The target is the nucleoid-associated protein MYPE8070 from Mycoplasmoidaceae: MNMQKMLQQAKALQSKMEKKIKEFEQEEFEFVYQKSITIQIKGNYEIIKMDINKELIDPEDKTMLEEMISEAINEAISAITEEKEKITKGAMPF

The starting binder is a nanobody (VHH) of 121 residues: QVQLQESGGGLVQPGGSLRLSCAASGFIVSDYAMSWVRQAPGEGREWVSSIAAFKGTIYYADSVKGRFTIARDNVKNTLYLLMDSLKSDDTAVYYCARTYRLTRADNYDYWGQGTQVTVSS

The predicted pose of the binder on its target:
């Protein structure tokens, strides 16, 4: 197999991967954390909307709310990152 | 414990209509994003429609826009797909799914066994 043909195949694969990543960055996701927090978020991590169940809003327990919001956001980010890695891994030249 | 069971498929002539149902147990359908996905013989899965948990925002694939309607009934805990103006390329097994992807046919938390829709001239 000549080196020029291998380079052309690698460039084509990279271009296809870049297109898939750009499409993924605009994809909309919706995550529901413990039936209490709903997050609509894009593949580029832009949060479109967050809905918090009123039952979580307790002036006497601010720390619980802050921890649940942090956990909900981190789970969404982790899931999106994992999905994005599948695009890169599936596009590896070997 | 989560279960989804599709029904309402069948044989229909082109131009006909069908209503698919997806009965859910183990969760409330309005608490999650829900999708319809289809798979024709020998083909990959094709996303059809989704309804988001938040505000019930609705999404359709271009191939079904104007012909299909997604809806949910929170009293019966059921997702519906109303299909009008059916064409032969709508022939597929239709699945409902609980998802976090609003416009893709993959990475579902749960999906049912499917219901066959056949549009035959």

The site lies mainly on the target's strands, taking in E28 to V32, T38 to Q40 and K49 to D51, with E27 in a loop and E83 on a helix. In the nanobody's CDR3, Y100 and L102 pair backbone to backbone with target E30 and E28, while R101, R104 and N107 reach the acidic patch of E27 and E83. In CDR2, A53 and F54 make backbone hydrogen bonds to target E30, and Y59 bonds to target E28. From CDR1, Y32 and A33 rest against target V32 and E30.

Residues are numbered sequentially along each chain, without an antibody numbering scheme. Every structure and every change in binding described here is computed, and none is measured.

The first mutant, Y100Q+R101F, is predicted to diminish binding, so the starting design remains the running best. There, binder Y100 lies against target F29 and F31 and hydrogen bonds to E83, while binder R101 covers F29 and forms salt bridges with E27 and E83. The mutant cannot be placed reliably on the target, so its contacts are unknown, and this comparison cannot divide the loss between the edits.

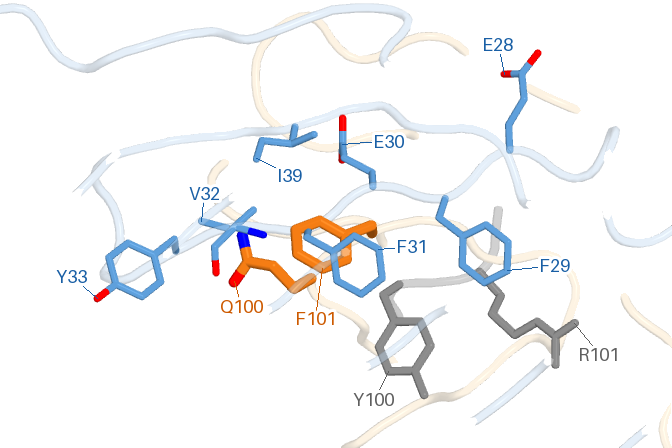
Y100Q+R101F is laid onto the earlier design's pose, with old side chains in gray, new ones in orange and target E28, F29, E30, F31, V32, Y33 and I39 in blue. Only one of the repeated predictions is pictured each time, with dashes for its possible hydrogen bonds; some don't hold up in repeat predictions, and the text doesn't count them.

With F54I in CDR2, computed binding goes up. The phenylalanine sits against target Q40, K49 and D51. Isoleucine keeps those contacts and the backbone hydrogen bond to E30, and also reaches T38 and M50. A compact, branched side chain seems to settle into this strand surface better than a flat ring. The mutant becomes the running best.

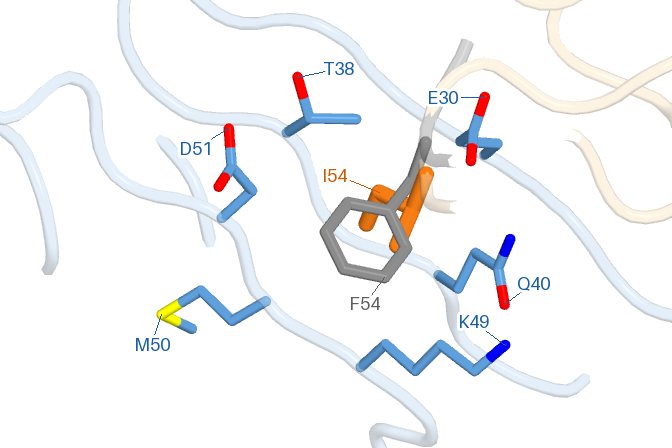
F54I is shown with target E30, T38, Q40, K49, M50 and D51.

T99I, at the base of CDR3, brings a large predicted loss and is dropped. The threonine only grazes target E30, and the mutant has no dependable bound position, so the contacts do not explain the result. Possibly a larger, wholly nonpolar side chain disturbs the loop just before it pairs with the target's strand.

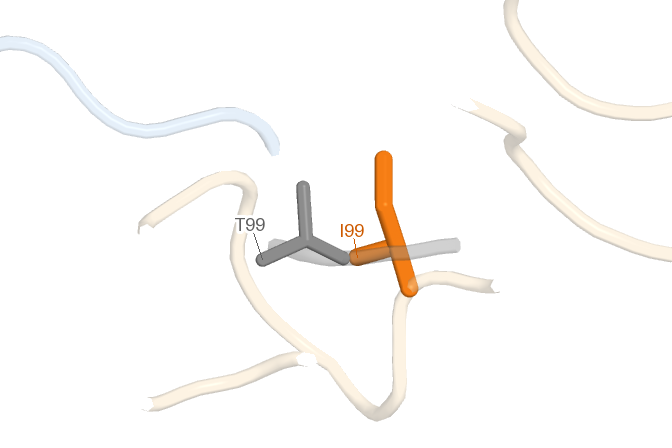
T99I is shown in close-up, with no target residue near enough to be drawn.

K55E+Y108A is predicted to boost binding. In CDR2, binder K55 holds a positive charge close to target K49, whereas glutamate lies against that lysine and forms a salt bridge with it. Position 108 in CDR3 makes no lasting target contact as either tyrosine or alanine. Turning repulsion into attraction is a plausible source of the gain, but neither edit is tested alone. Both join F54I in the running best.

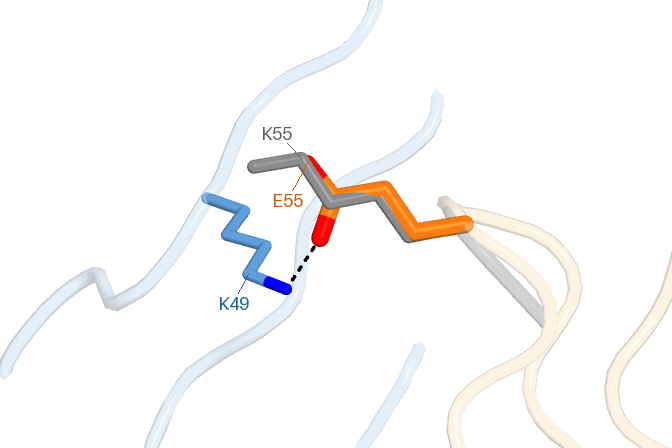
K55E is shown beside target K49.

Y100Q on its own leaves computed binding about level and is not carried forward. Glutamine preserves the backbone pairing with target E30 and the contact with F31, but gives up the hydrogen bond to E83, which therefore appears to be worth little. This also casts suspicion on R101F in the earlier double mutant, although the background has since changed.

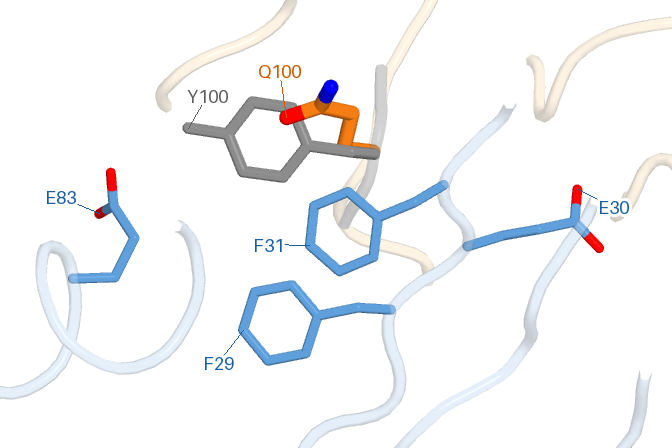
Y100Q is shown with target F29, E30, F31 and E83.

T103K in CDR3 makes no appreciable difference to predicted binding, and the threonine stays. The old side chain brushes target E27, and the new one brushes E28. Although both target residues are acidic, the lysine forms no salt bridge, which suggests that a complementary charge does little unless it is held close to its partner.

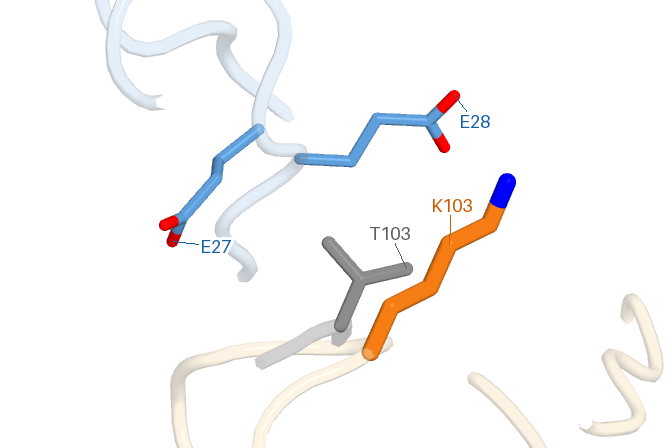
T103K is shown near target E27 and E28.

N107G, further along CDR3, gives a predicted gain. The asparagine hydrogen bonds to target E83, while glycine has no persistent contact with the target, so the contacts alone do not account for the improvement. Glycine may let the loop adopt a more favorable backbone shape, or leave more room around E83 for binder R101. The running best now carries F54I+K55E+N107G+Y108A.

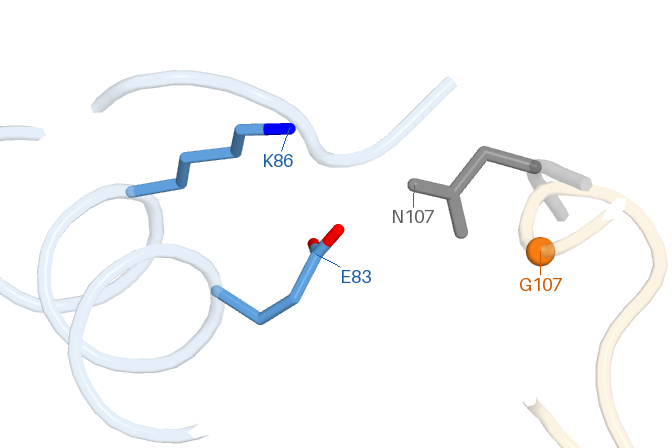
N107G is shown with target E83 and K86.

With D106V, computed binding goes down, and the edit is set aside. Neither aspartate nor valine at this CDR3 position holds a steady contact with the target, and the mutant even adds a hydrogen bond from binder T103 to the backbone of target E28. The interface offers no clear cause. The aspartate may help shape the loop, or simply suit contact with water better than valine does.

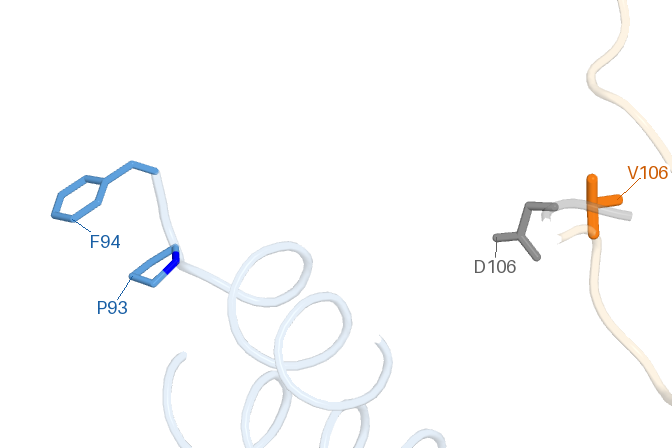
D106V is shown with target P93 and F94.

R101F alone is predicted to diminish binding sharply. The phenyl ring keeps the arginine's contact with target F29 and lies against E83, but the salt bridges to E27 and E83 disappear, as does the hydrogen bond from binder Y100 to E83. Binder R104 picks up a salt bridge with target E27, evidently without making good the loss. A nonpolar ring pressed against a carboxylate probably shields it from water while offering no charge in return. The arginine stays.

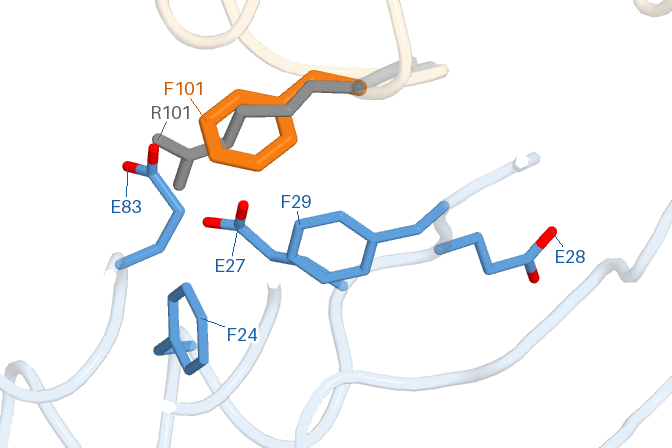
R101F is shown among target F24, E27, E28, F29 and E83.

A33Y in CDR1 sends computed binding far down and is discarded. The alanine's methyl group rests on target E30, a residue that CDR2 and CDR3 also grip. With tyrosine, no trustworthy arrangement of the complex emerges. The likely reading is that a large ring has no room where the loops converge.

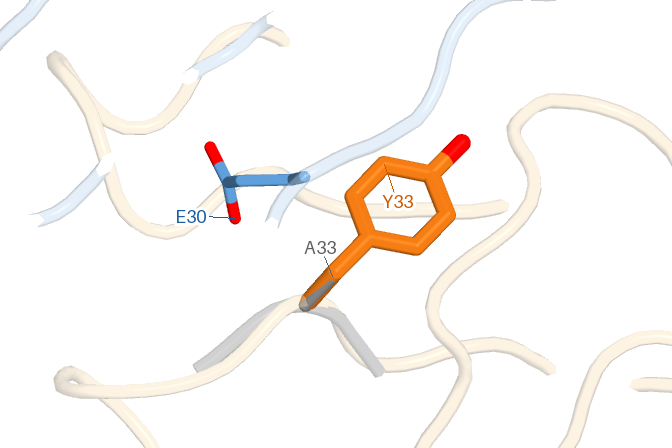
A33Y is shown next to target E30.

R101N produces a predicted loss, and the running best is unchanged. Asparagine still touches target F29 but cannot replace the arginine's salt bridges with E27 and E83. Elsewhere, binder Y100 gains contact with target F29, and binder R104 bridges to target E27. The loss is milder than with phenylalanine, perhaps because a small polar group removes the charge without also setting a ring against E83.

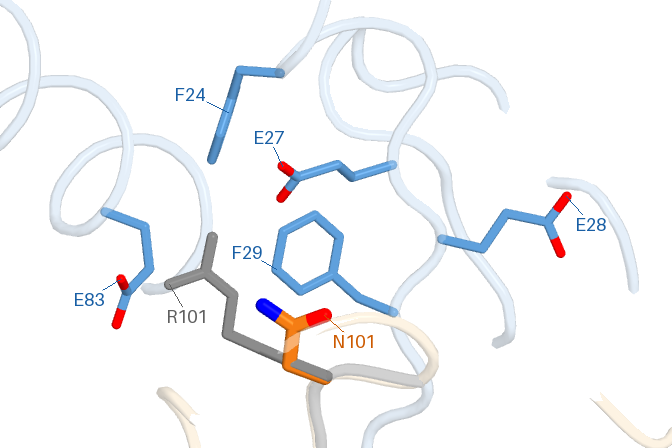
R101N is shown with target F24, E27, E28, F29 and E83.

For Y100G the predicted loss is large, so the tyrosine is kept. In the running best it pairs with the backbone of target E30, leans on F31 and bonds to E83, whereas the glycine mutant finds no well-defined position on the target. Since glutamine does without the E83 bond, the more probable causes are the missing side chain against F31 and added flexibility in a stretch of backbone that has to line up with a strand.

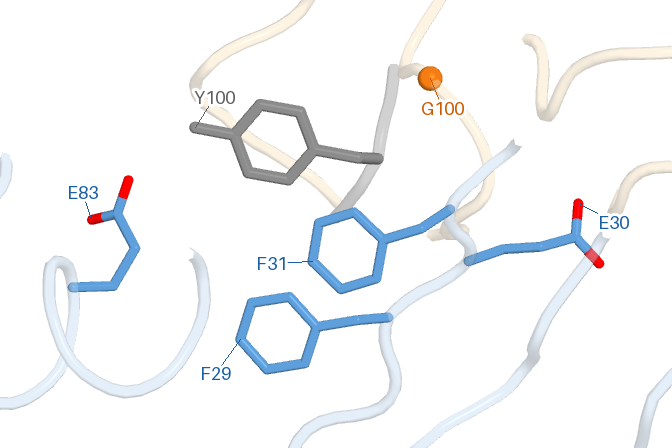
Y100G is laid onto the earlier design's pose, beside target F29, E30, F31 and E83.

A33K is predicted to diminish binding greatly and is not adopted. Lysine could in principle pair with target E30, which the alanine touches, yet the mutant's placement is too uncertain to assign any contacts. With an aromatic and a positively charged replacement both faring badly, size looks like the constraint at binder position 33.

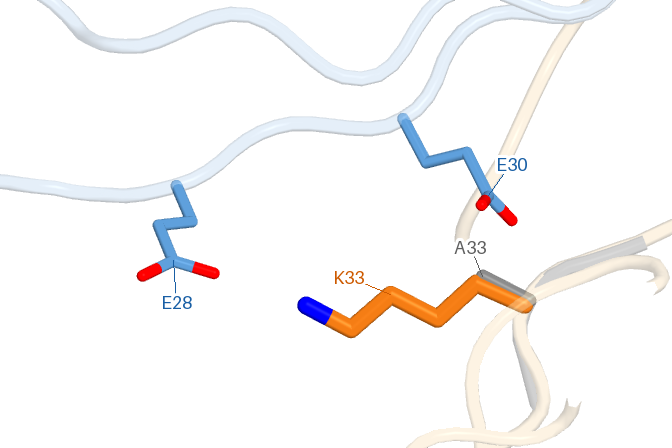
A33K is laid onto the earlier design's pose, near target E28 and E30.

With A52H in CDR2, computed binding goes down steeply. The alanine only skims target E30 and Q40. Histidine presses against both and hydrogen bonds to E30, and binder E55 gains a hydrogen bond to Q40. However, binder I54 loses its backbone bond to target E30 and its contacts with K49 and M50. The larger residue appears to make its own contacts by displacing a more valuable neighbor, and the running best keeps alanine.

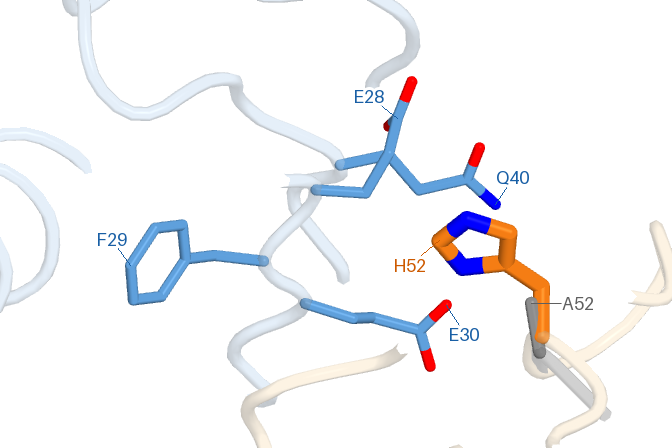
A52H is shown with target E28, F29, E30 and Q40.

R101F+A105P gives a large predicted loss, and neither edit is retained. As in the single mutant, F101 lies against target F29 and E83 without the arginine's salt bridges. Binder position 105 has no stable contact with the target as alanine or as proline. R101F alone already causes a large loss, so the proline evidently does not rescue it, though its own effect is unknown.

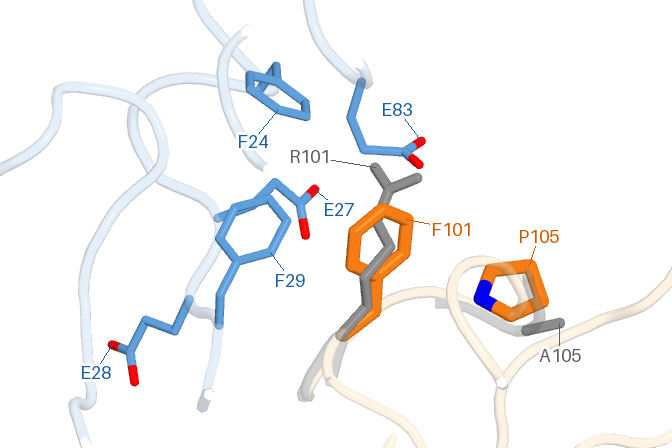
R101F+A105P is shown with target F24, E27, E28, F29 and E83.

I54K is predicted to diminish binding. The isoleucine spans target T38, Q40, K49, M50 and D51, with backbone hydrogen bonds to E30 and Q40, while lysine keeps just a glancing contact with D51. The changes also spread: binder E55 loses its contact and salt bridge with target K49, and binder L102 comes away from target F29. This position seems to need nonpolar packing, and a positive charge may also sit poorly near K49. Isoleucine remains in the running best.

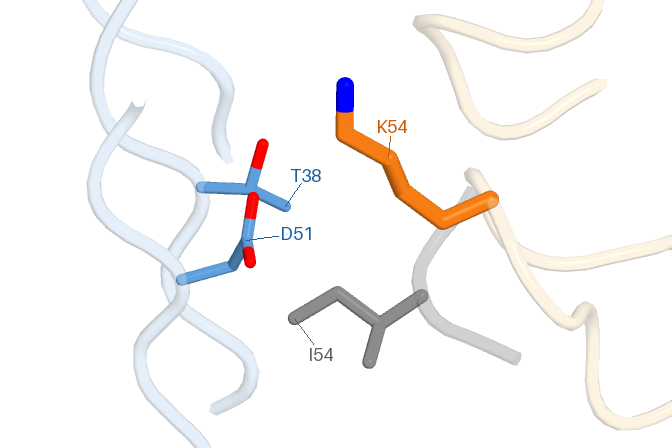
I54K is shown with target T38 and D51, with the old binder laid onto the new pose.

A52R results in a predicted loss and is left out. Where alanine hardly reaches the target, arginine forms salt bridges with E28 and E30, hydrogen bonds to the backbone of F29 and lies along E30 and Q40. Yet binder I54 loses its backbone bond to target E30 and its contacts with T38 and K49. Binder E55 gains a bond to target Q40 but comes close to the like charge of E30. As with histidine, bulk at position 52 seems to unseat I54, and the new salt bridges may be why the loss is smaller here.

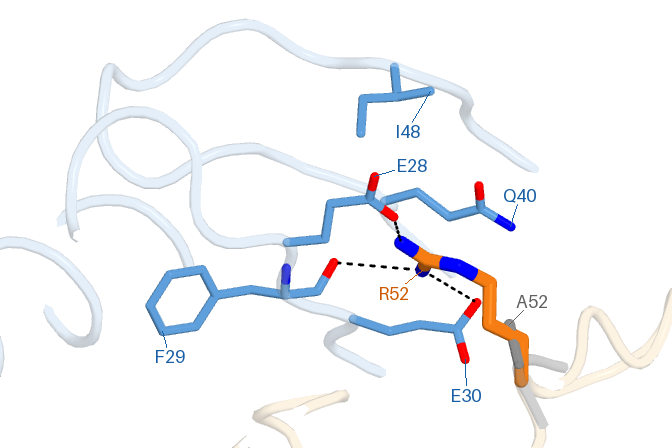
A52R is shown with target E28, F29, E30, Q40 and I48.

With Y100V, computed binding is essentially unchanged, and the running best stands. Valine maintains the backbone pairing with target E30 and the contact with F31. The hydrogen bond to E83 goes, as does the contact between binder L102 and target F29. Tyrosine, glutamine and valine thus fare alike while glycine fares far worse, suggesting that position 100 needs a side chain to meet F31 and steady the backbone, with considerable freedom in its chemistry.

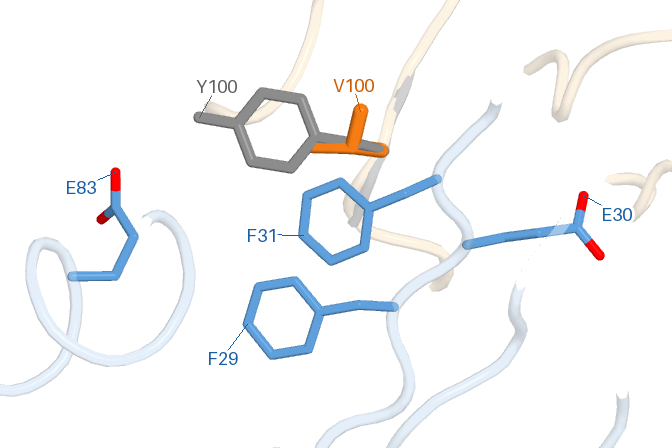
Y100V is shown with target F29, E30, F31 and E83.

A52S+R101Y drives computed binding far down, and neither edit is kept. Serine, like alanine, makes only light contact with target E30 and Q40. Tyrosine lies against target F29 and E83 and hydrogen bonds to E83, but the arginine's salt bridges are gone. Binder A33 also loses touch with target E30. The other replacements at position 101 point to R101Y as the likelier cause, although the serine's share is not isolated.

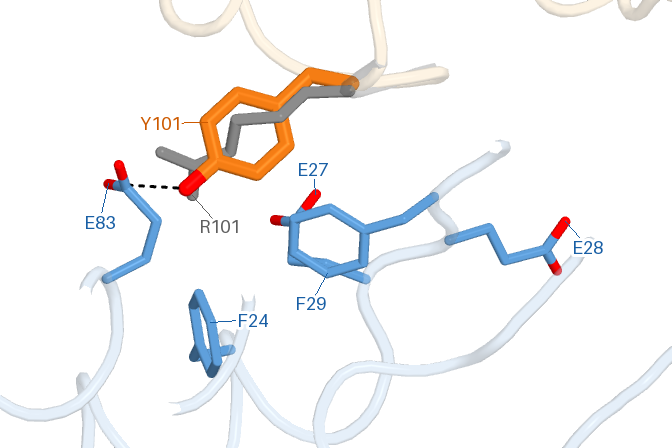
R101Y is shown with target F24, E27, E28, F29 and E83.

The best design overall is F54I+K55E+N107G+Y108A, which shows a large predicted gain over the start and has a confidently modelled interface. Its sequence is: QVQLQESGGGLVQPGGSLRLSCAASGFIVSDYAMSWVRQAPGEGREWVSSIAAIEGTIYYADSVKGRFTIARDNVKNTLYLLMDSLKSDDTAVYYCARTYRLTRADGADYWGQGTQVTVSS

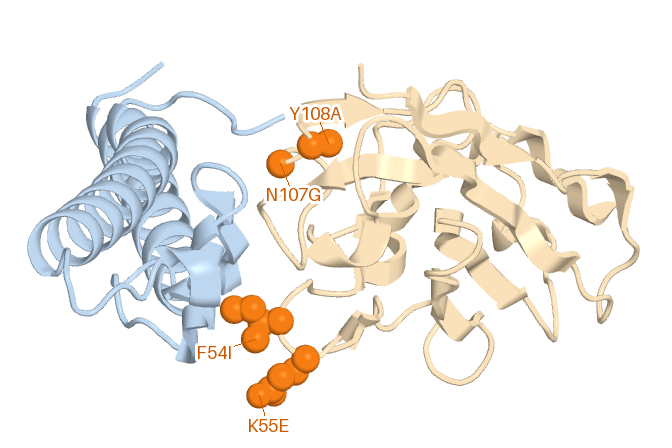
The whole final complex is shown with the target in pale blue, the binder in pale orange and the side chains that differ from the start as orange spheres.

Against this target, the predictions favor a binder that holds the strand from E28 to V32 through backbone pairing from positions 100 and 102, supported by binder Y32, A33, A53 and Y59. Position 100 accepts tyrosine, glutamine or valine against target F31. Position 101 is more demanding: arginine, which both covers target F29 and pairs with E27 and E83, outperforms every neutral replacement tried. In CDR2, the preferred residue at 54 is isoleucine, spread across target T38, Q40 and K49 to D51. The favored design also sets glutamate at 55 opposite target K49, an edit tested only together with alanine at 108, and has glycine at 107.

The predictions disfavor bulky side chains at binder positions 33 and 52, even with a charge that complements the target, as well as lysine at 54, glycine at 100 and especially a ring in place of R101. They also favor retaining binder T99 and D106 over the nonpolar replacements tried, although these residues make little or no contact with the target. Added contacts bring no predicted benefit here when they cost I54 its fit or R101 its salt bridges.